Nanobody mutations at a mixed surface of a pteridine pyrophosphokinase

The site on 2-amino-4-hydroxy-6-hydroxymethyldihydropteridine pyrophosphokinase from Nitrosomonadales posed a mixed chemical problem. Leucine and isoleucine side chains lay beside charged residues and exposed backbone, so a binder had to cover nonpolar surface without stranding polar groups. All structures and binding outcomes described here came from computation, not measurement.

Target sequence: MHKIFIGLGSNLKNPQQKIKSAIQLIQEIDTVNLISQSSLYETPPIGFIDQPHFINAVIEISSPINFSDLLVNLLRVEEDFGRIRMQKNGPRTLDLDILLFDDLVLNSQTLTIPHPRMHERLFVLIPLLEISPLLSMPNHGSISTLIANLPTQDIKRIDS

Starting nanobody sequence: QVQLVESGGGSVQAGGSLRLSCAASGYTEDIYVIAWFRQAPGKGDERVAVISTKKGETNYADSVKGRFTISQDNAKNTVYLQMNSLKPEDTALYYCASIPIRYGEPFRVNWGQGTQVTVSS

Structure prediction before any mutation:
Amino acid sequence: MHKIFIGLGSNLKNPQQKIKSAIQLIQEIDTVNLISQSSLYETPPIGFIDQPHFINAVIEISSPINFSDLLVNLLRVEEDFGRIRMQKNGPRTLDLDILLFDDLVLNSQTLTIPHPRMHERLFVLIPLLEISPLLSMPNHGSISTLIANLPTQDIKRIDS
Amino acid sequence: QVQLVESGGGSVQAGGSLRLSCAASGYTEDIYVIAWFRQAPGKGDERVAVISTKKGETNYADSVKGRFTISQDNAKNTVYLQMNSLKPEDTALYYCASIPIRYGEPFRVNWGQGTQVTVSS
């Protein structure tokens, strides 16, 4: 059984409901058990153009699934949400990322674990803290130390 | 807001002990983690100990493992750092930080002002 953390994000119409629906679909992947689910968090968009706020969450799952098959399943979940929201020039409605997979350190063209920028992103680290407060990552150390040393970022919890 | 006040610092000879306190006040039910950091002269900040206030789990820097113990008293909203077998290298400003997860408000780390520990040989 692998210990796996998945990041979820959405900034399109009804992003909270899309994240909740995505978690349900992930639980329906064969052999996957949901262990923990963070609250939903809201962050403003990054960049020069006003965009809707992002909603983010993190879940912990347990499964014997290998990381390649997991990636395929997560991509299919993302596409189902993109197909449902088929609009011209629309961005992807849902982002699913493998954040951590046991203590695996993997760097390939298709997948990097730990996720390459998670150690810099409070919208990943804060939900992780909520569900696994003493978690330590390969090569980056304790998430509580990472959070304490990062610049202030505008993030807030929006559900219980 | 959470306010953090450290106490218990002072001067001690090598081999001695001190107990630091980090008292939290304000809206403390959102605190998930309290950590002790130290800043020695000419060095960067080091996280020496951390406690998950909801679960009671703890972790320590290698430099203090076996000598320092972090604990909490929820009735007093206070976290303690028991420091035994002190060495001159432990001389530093010690301060605590809290990491809250607060509904509806922007996130921020809350820092205390610090308490000085000086260990003489």

Residues were numbered sequentially along each chain, not by an antibody scheme. Initially, the binder's CDR3 loop covered the target's Leu122, Ile126, Leu129 and Ile147 and made backbone hydrogen bonds to its Ile155 and Arg157, while CDR2 lay against target Pro133 and Leu134. Each step mutated the best binder so far, called the reference.

Step 1. Judged against the starting design, the Pro106Leu and Arg108Gly variant had a firmer predicted hold on the target. In CDR3, Pro106 had only grazed target residues 154 to 156, whereas leucine packed against Asp154. Position 108 made no steady contact in either form. Closer packing or a freer loop may have helped, but the mutations were not separated. Both entered the reference.

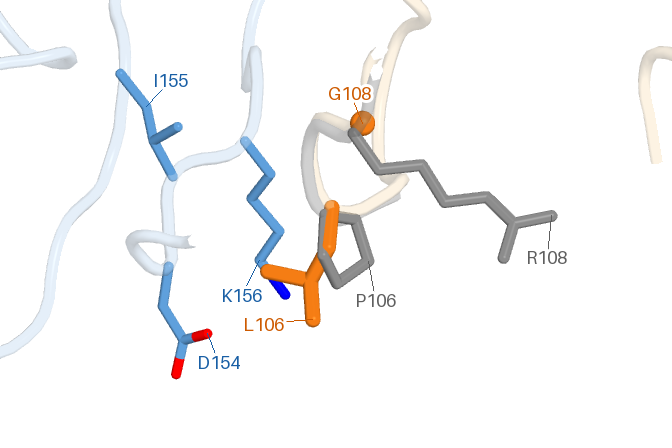
Pro106Leu and Arg108Gly near target Asp154, Ile155 and Lys156, with old side chains gray, new ones orange and target residues blue. These views use one predicted model apiece and draw its polar contacts as dashes; only those that persist from model to model count as bonds in the text.

Step 2. The Tyr32Leu, Leu106Pro and Phe107Tyr variant was predicted to bind far less strongly and was discarded. In the reference, CDR1 Tyr32 lay against target Glu130, and CDR3 Phe107 covered target Leu122, Ile126, Ile147 and Ile155. The variant had no reliable pose, leaving the cause unresolved.

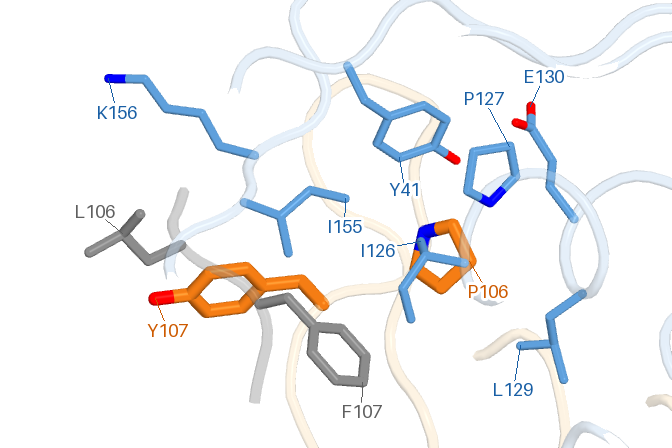
Phe107Tyr and Leu106Pro overlaid on the earlier pose, near target Ile126, Ile155 and Lys156.

Step 3. Glu29Asp with Tyr103Ser stabilized the modelled complex, and both were carried forward. CDR1 position 29 had no steady contact before or after. In CDR3, serine gave up tyrosine's packing against target Ile158 and Asp159 and only brushed Arg157, but binder Tyr32 gained a hydrogen bond to that arginine. A small polar residue may have suited this charged edge, although its effect was not isolated.

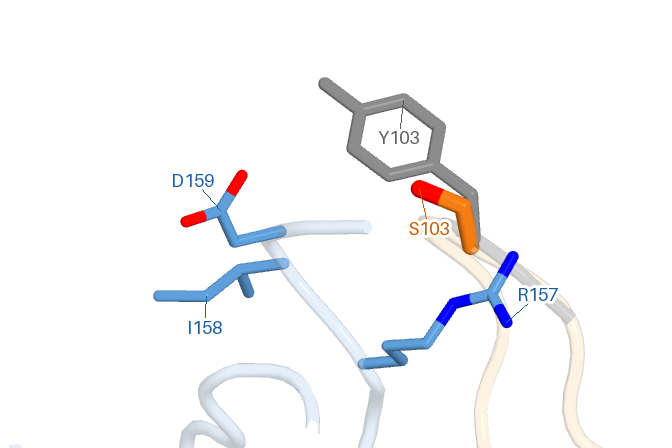
Tyr103Ser beside target Arg157, Ile158 and Asp159.

Step 4. Introducing Leu106Pro and Phe107Tyr gave much looser predicted binding, so the reference stood. Proline contacted target Lys156 instead of Asp154. Tyr107 reached target Thr152 but lost the backbone hydrogen bond to Ile155. Binder Asp30 gained a salt bridge to target Arg157, while binder Glu57 and Val109 lost contact with target Leu134 and Ile147, respectively. Accommodating the added hydroxyl may have shifted the binder.

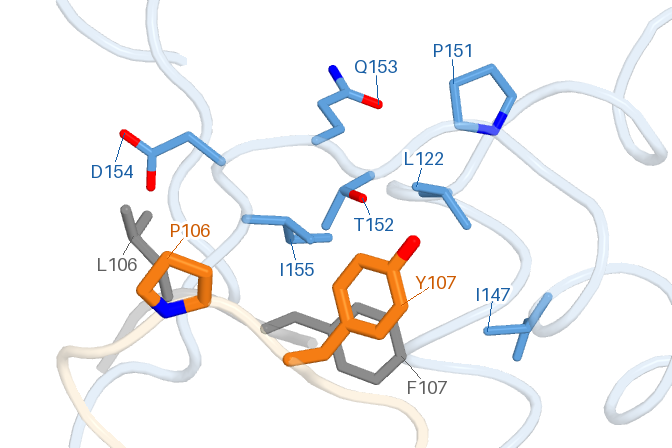
Phe107Tyr and Leu106Pro near target Leu122, Ile147, Thr152 and Ile155.

Step 5. With Ser103Pro, Leu106Pro and Phe107Tyr in place, modelled engagement was far worse than the reference's, and none was kept. Pro103 packed against target Arg157 and Asp159, while Pro106 made only glancing contacts. Tyr107 retained its backbone hydrogen bond, so losing that bond could not explain both this result and the previous one. Binder Val109 again left target Ile147, and binder Ile101 left target Glu130.

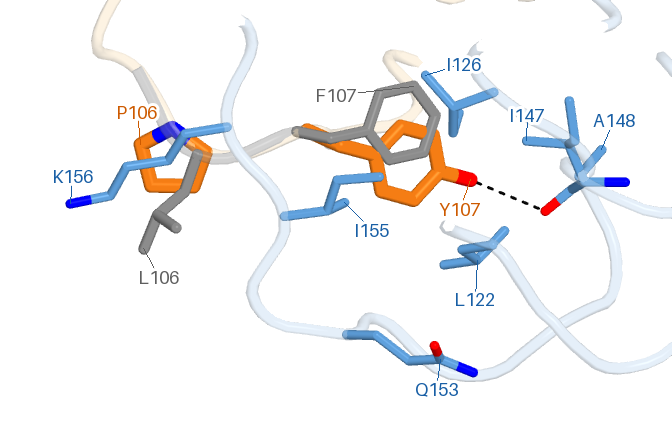
Phe107Tyr and Leu106Pro near target Leu122, Ile126, Ile147 and Ile155.

Step 6. Ser103Pro with Leu106Pro was expected to lower affinity and was not adopted. Pro103 again met target Arg157 and Asp159, and binder Ile101 gained a backbone hydrogen bond to Arg157, but position 106 lost its packing on target Asp154. The decline was smaller than in step 5, indicating that Phe107Tyr was costly in this background.

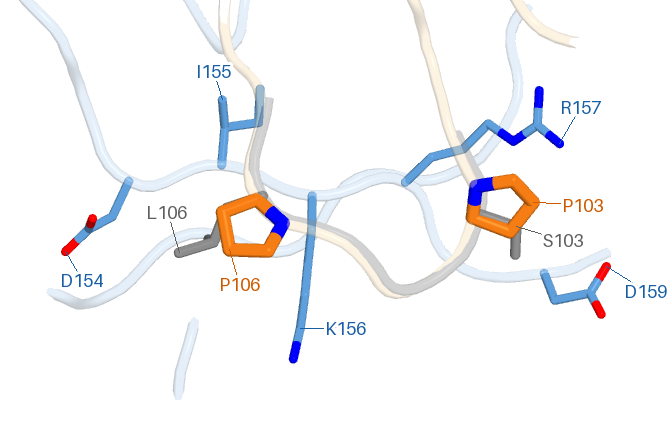
Ser103Pro and Leu106Pro along target Asp154 to Arg157 and Asp159.

Step 7. Against the reference, the Ser52Asp, Leu106Pro and Phe107Tyr variant had a looser predicted hold and was dropped. CDR2 Asp52 kept serine's contacts with target Pro133 and Leu134, but binder Lys55 and Glu57 lost theirs. Tyr107 again lacked its backbone hydrogen bond. Aspartate softened the decline of step 4, perhaps through new packing of binder Val33 on target Pro133 and binder Ile101 on target Leu129.

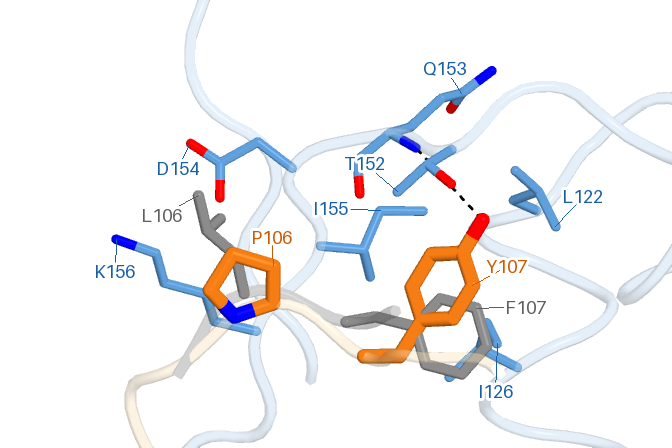
Phe107Tyr and Leu106Pro near target Leu122, Ile126, Thr152 and Asp154.

Step 8. The Arg102Tyr and Gly104Arg variant probably bound much less strongly, according to the prediction, and was set aside. In the reference CDR3, Arg102 skimmed target Arg157 and Gly104 bonded to its backbone. No dependable pose emerged. A long cationic side chain beside a target arginine was one plausible liability.

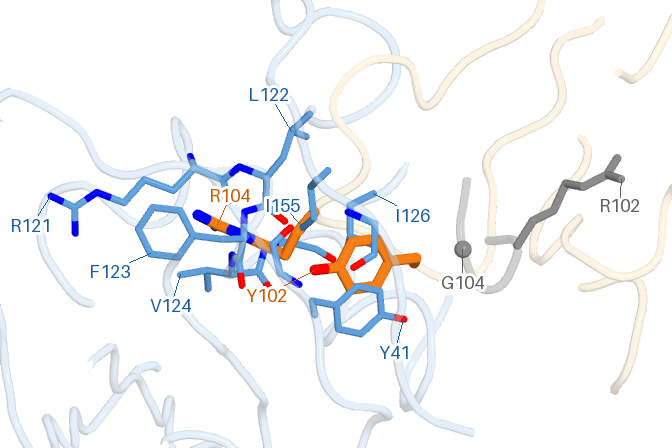
Gly104Arg and Arg102Tyr overlaid on the earlier pose, near target Tyr41, Leu122 and Ile126.

Step 9. Val33Asn, Val50Ala and Gly104Ile together greatly destabilized the computed complex and were rejected. CDR1 Val33 had covered target Leu129, and CDR2 Val50 target Leu134. The new pose was uncertain, but a polar amide and a shorter alanine could have covered these leucines poorly, while branched isoleucine could have strained the backbone at 104.

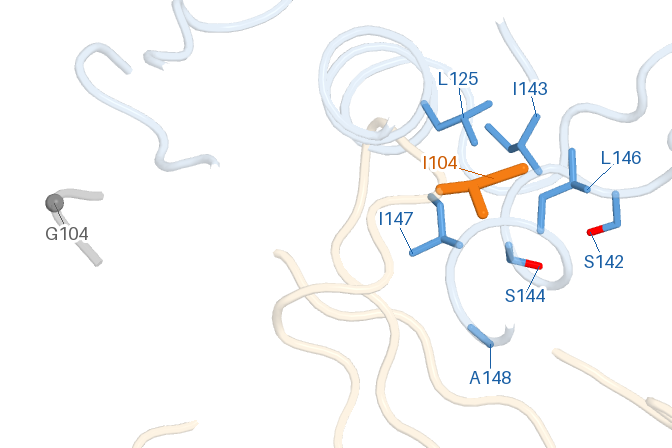
Gly104Ile overlaid on the earlier pose, near target Leu125, Ser144 and Ile147.

Step 10. Introducing Val50Arg and Leu106Val gave far looser predicted binding, leaving the reference unchanged. No trustworthy pose was obtained. Arginine put bulk and charge where valine had met target Leu134, a likely mismatch, but shortening the residue beside target Asp154 may also have mattered.

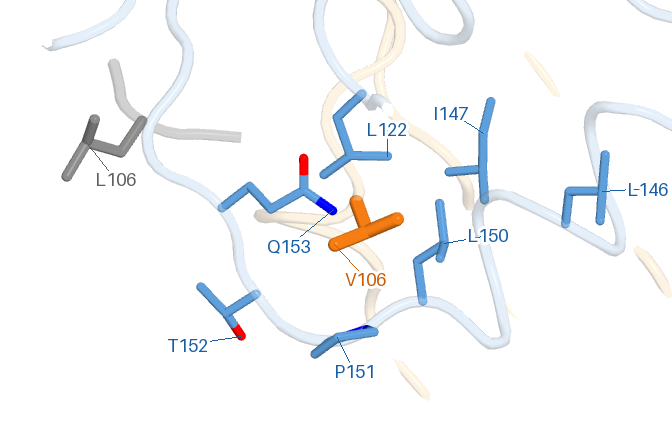
Leu106Val overlaid on the earlier pose, near target Leu122, Ile147 and Thr152.

Step 11. With Val50Met, Ile101Trp and Leu106Met in place, predicted engagement was far worse, and the variant was abandoned. CDR3 Ile101 had sat among target Tyr41, Ile126, Glu130 and Arg157. All the replacements were hydrophobic, suggesting a problem of shape, such as crowding by tryptophan, but the pose was too uncertain to tell.

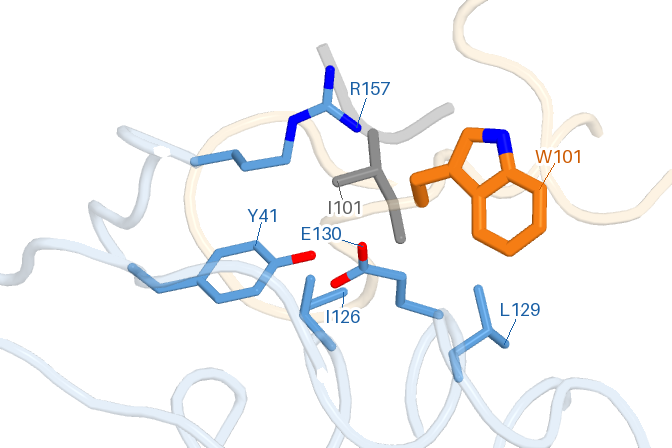
Ile101Trp overlaid on the earlier pose, among target Tyr41, Ile126, Glu130 and Arg157.

Step 12. Pro100Trp, Leu106Pro and Phe107Tyr were together expected to raise affinity, and this variant became the reference. Only Pro100Trp distinguished it from step 4, yet neither residue at this CDR3 position contacted the target steadily. Tryptophan therefore probably acted indirectly, perhaps by reshaping the loop. Pro106 packed on target Asp154, and Tyr107 traded target Ile147 for Thr152 while keeping its backbone hydrogen bond. Binder Val109 lost target Ile147, but binder Val33 gained target Pro133 and Ser144, and framework Arg47 bonded to target Thr145.

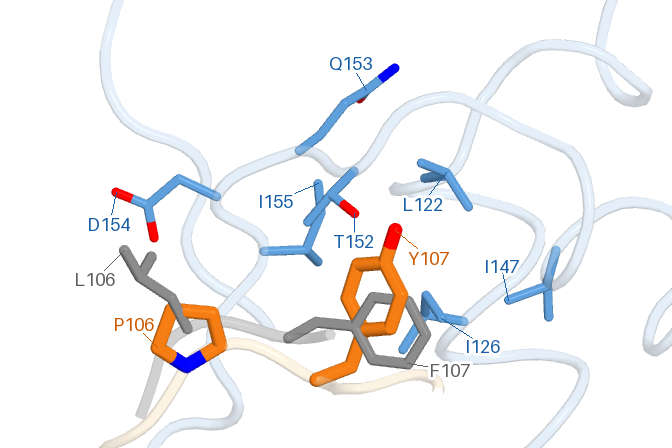
Phe107Tyr and Leu106Pro near target Leu122, Ile126, Thr152, Asp154 and Ile155.

Step 13. Judged against this reference, the Ser52Asp and Thr58Ser variant's predicted hold was about the same, and neither mutation was retained. Asp52 still packed on target Pro133 and Leu134, and CDR2 position 58 still just reached Leu134. Binder Lys55 and Glu57 lost their packing, as in step 7, suggesting that those contacts contributed little.

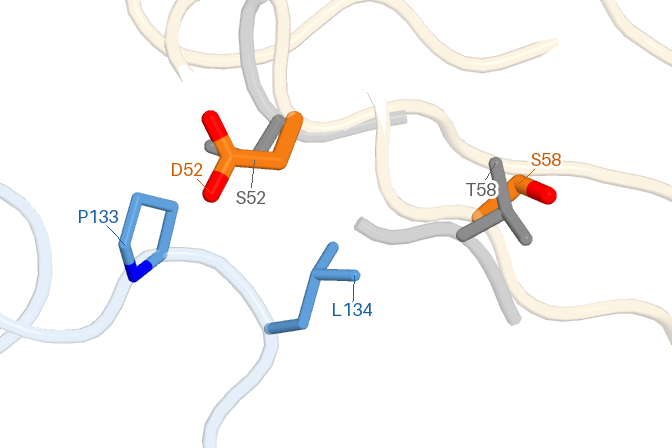
Ser52Asp and Thr58Ser beside target Pro133 and Leu134.

Step 14. The Val33Phe and Ile101His variant was predicted to bind much more weakly and was discarded. Valine had fitted against target Leu129, Pro133 and Ser144, and isoleucine against target Tyr41 and Ile126. Rigid rings, one of them polar, may have fitted these spaces badly, although no credible pose was available to confirm it.

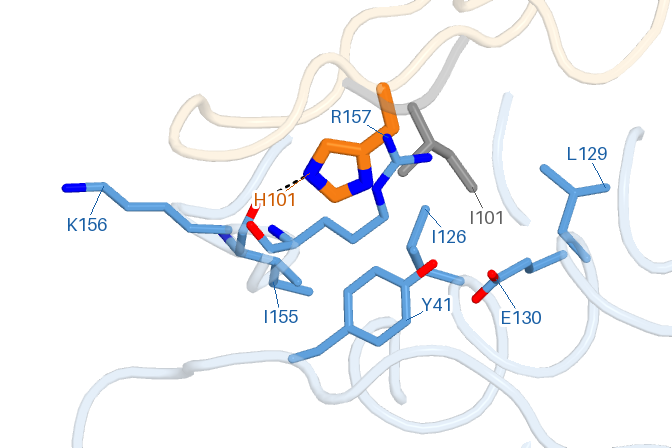
Ile101His among target Tyr41, Ile126, Glu130 and Arg157.

Step 15. Ile99Phe, Arg102Gln and Gly104Arg strongly destabilized the modelled complex and were not kept. In CDR3, Phe99 retained target Ser144 and Ile147 but exchanged Leu129 for Ala148. Gln102 remained marginal, and Arg104 preserved the backbone bond to target Arg157. Contacts from binder Val33, Arg47 and Lys55 were lost, consistent with added bulk displacing the binder.

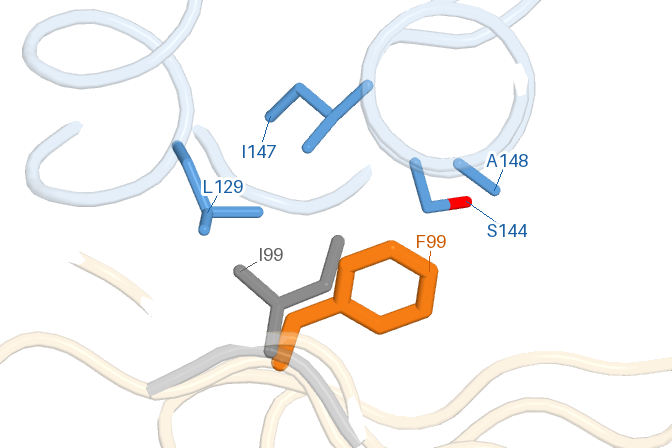
Ile99Phe beside target Leu129, Ser144, Ile147 and Ala148.

Step 16. Introducing Pro106Lys and Tyr107Met gave much looser predicted binding, so the reference held. Lysine packed on target Asp154 without forming a salt bridge. Methionine kept target Ile126, Ile155 and the backbone bond but lost Leu122 and Thr152, suggesting that a ring covered this patch better. Binder Ser103 also lost a hydrogen bond to target Arg157.

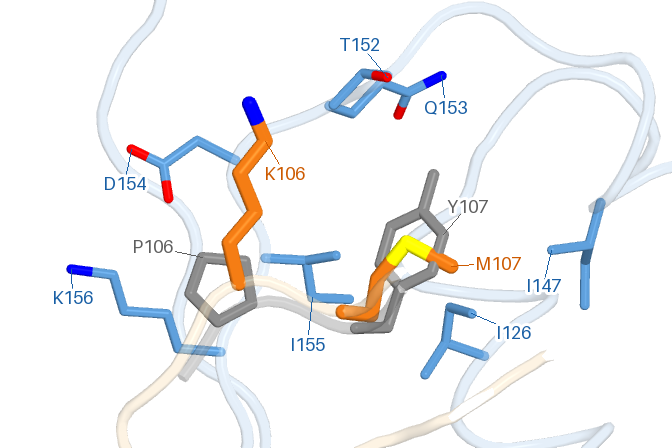
Tyr107Met and Pro106Lys near target Ile126, Thr152, Asp154 and Ile155.

Step 17. With Ile99Tyr and Arg102Val in place, computed engagement was far worse, and both were rejected. Arg102 had been peripheral, whereas Ile99 had nestled against target Leu129, Ser144 and Ile147. The pose was unreliable, but the result echoed step 15 in suggesting too little room for a ring at 99.

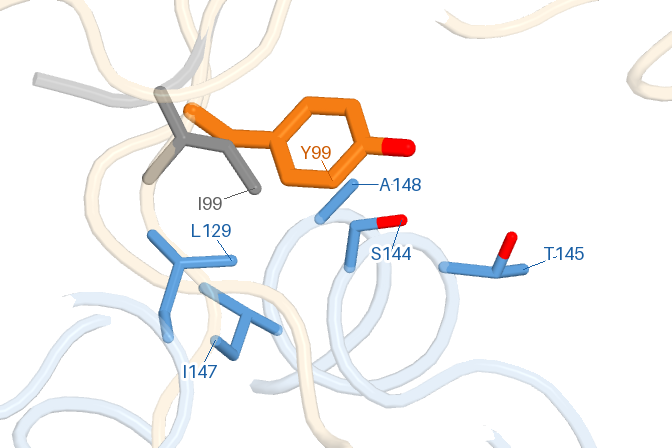
Ile99Tyr overlaid on the earlier pose, near target Leu129, Ser144 and Ile147.

The best design overall came from step 12. It carried Glu29Asp, Pro100Trp, Tyr103Ser, Phe107Tyr and Arg108Gly, with proline restored at 106. Its interface was confidently modelled, and its predicted binding was far better than the starting design's.

Final nanobody sequence: QVQLVESGGGSVQAGGSLRLSCAASGYTDDIYVIAWFRQAPGKGDERVAVISTKKGETNYADSVKGRFTISQDNAKNTVYLQMNSLKPEDTALYYCASIWIRSGEPYGVNWGQGTQVTVSS

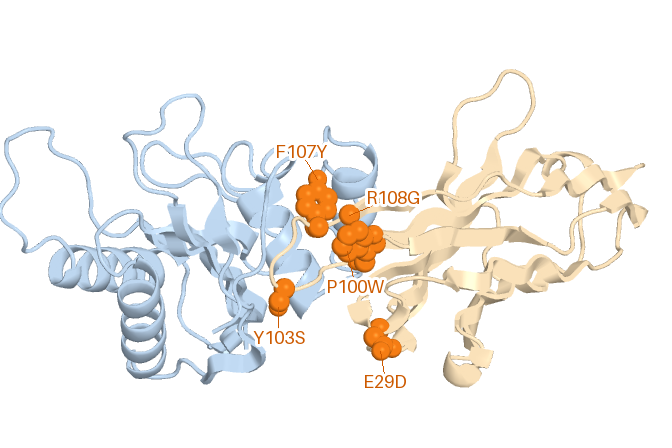
The final complex, with the target pale blue, the binder pale orange and side chains differing from the start as orange spheres.

Overall, the predictions favored compact aliphatic residues at binder positions 33, 50, 99 and 101, covering target Ile126, Leu129, Leu134 and Ile147. They favored an aromatic ring at 107 against target Leu122 and Ile155, with tyrosine paying off only alongside Trp100. Glycine at 104 and the backbone of 107 supplied hydrogen bonds to target Arg157 and Ile155. At the polar rim, binder Tyr32 and Ser103 bonded to target Arg157, Ser103 also to Asp159, and binder Arg47 to target Ser142, Ser144 and Thr145. Binder position 106 accepted leucine or proline depending on context, and 52 tolerated aspartate. The predictions disfavored rings at 33, 99 and 101, polar or charged replacements for the valines at 33 and 50, and large side chains at 104, although each was tested only in combination with other mutations.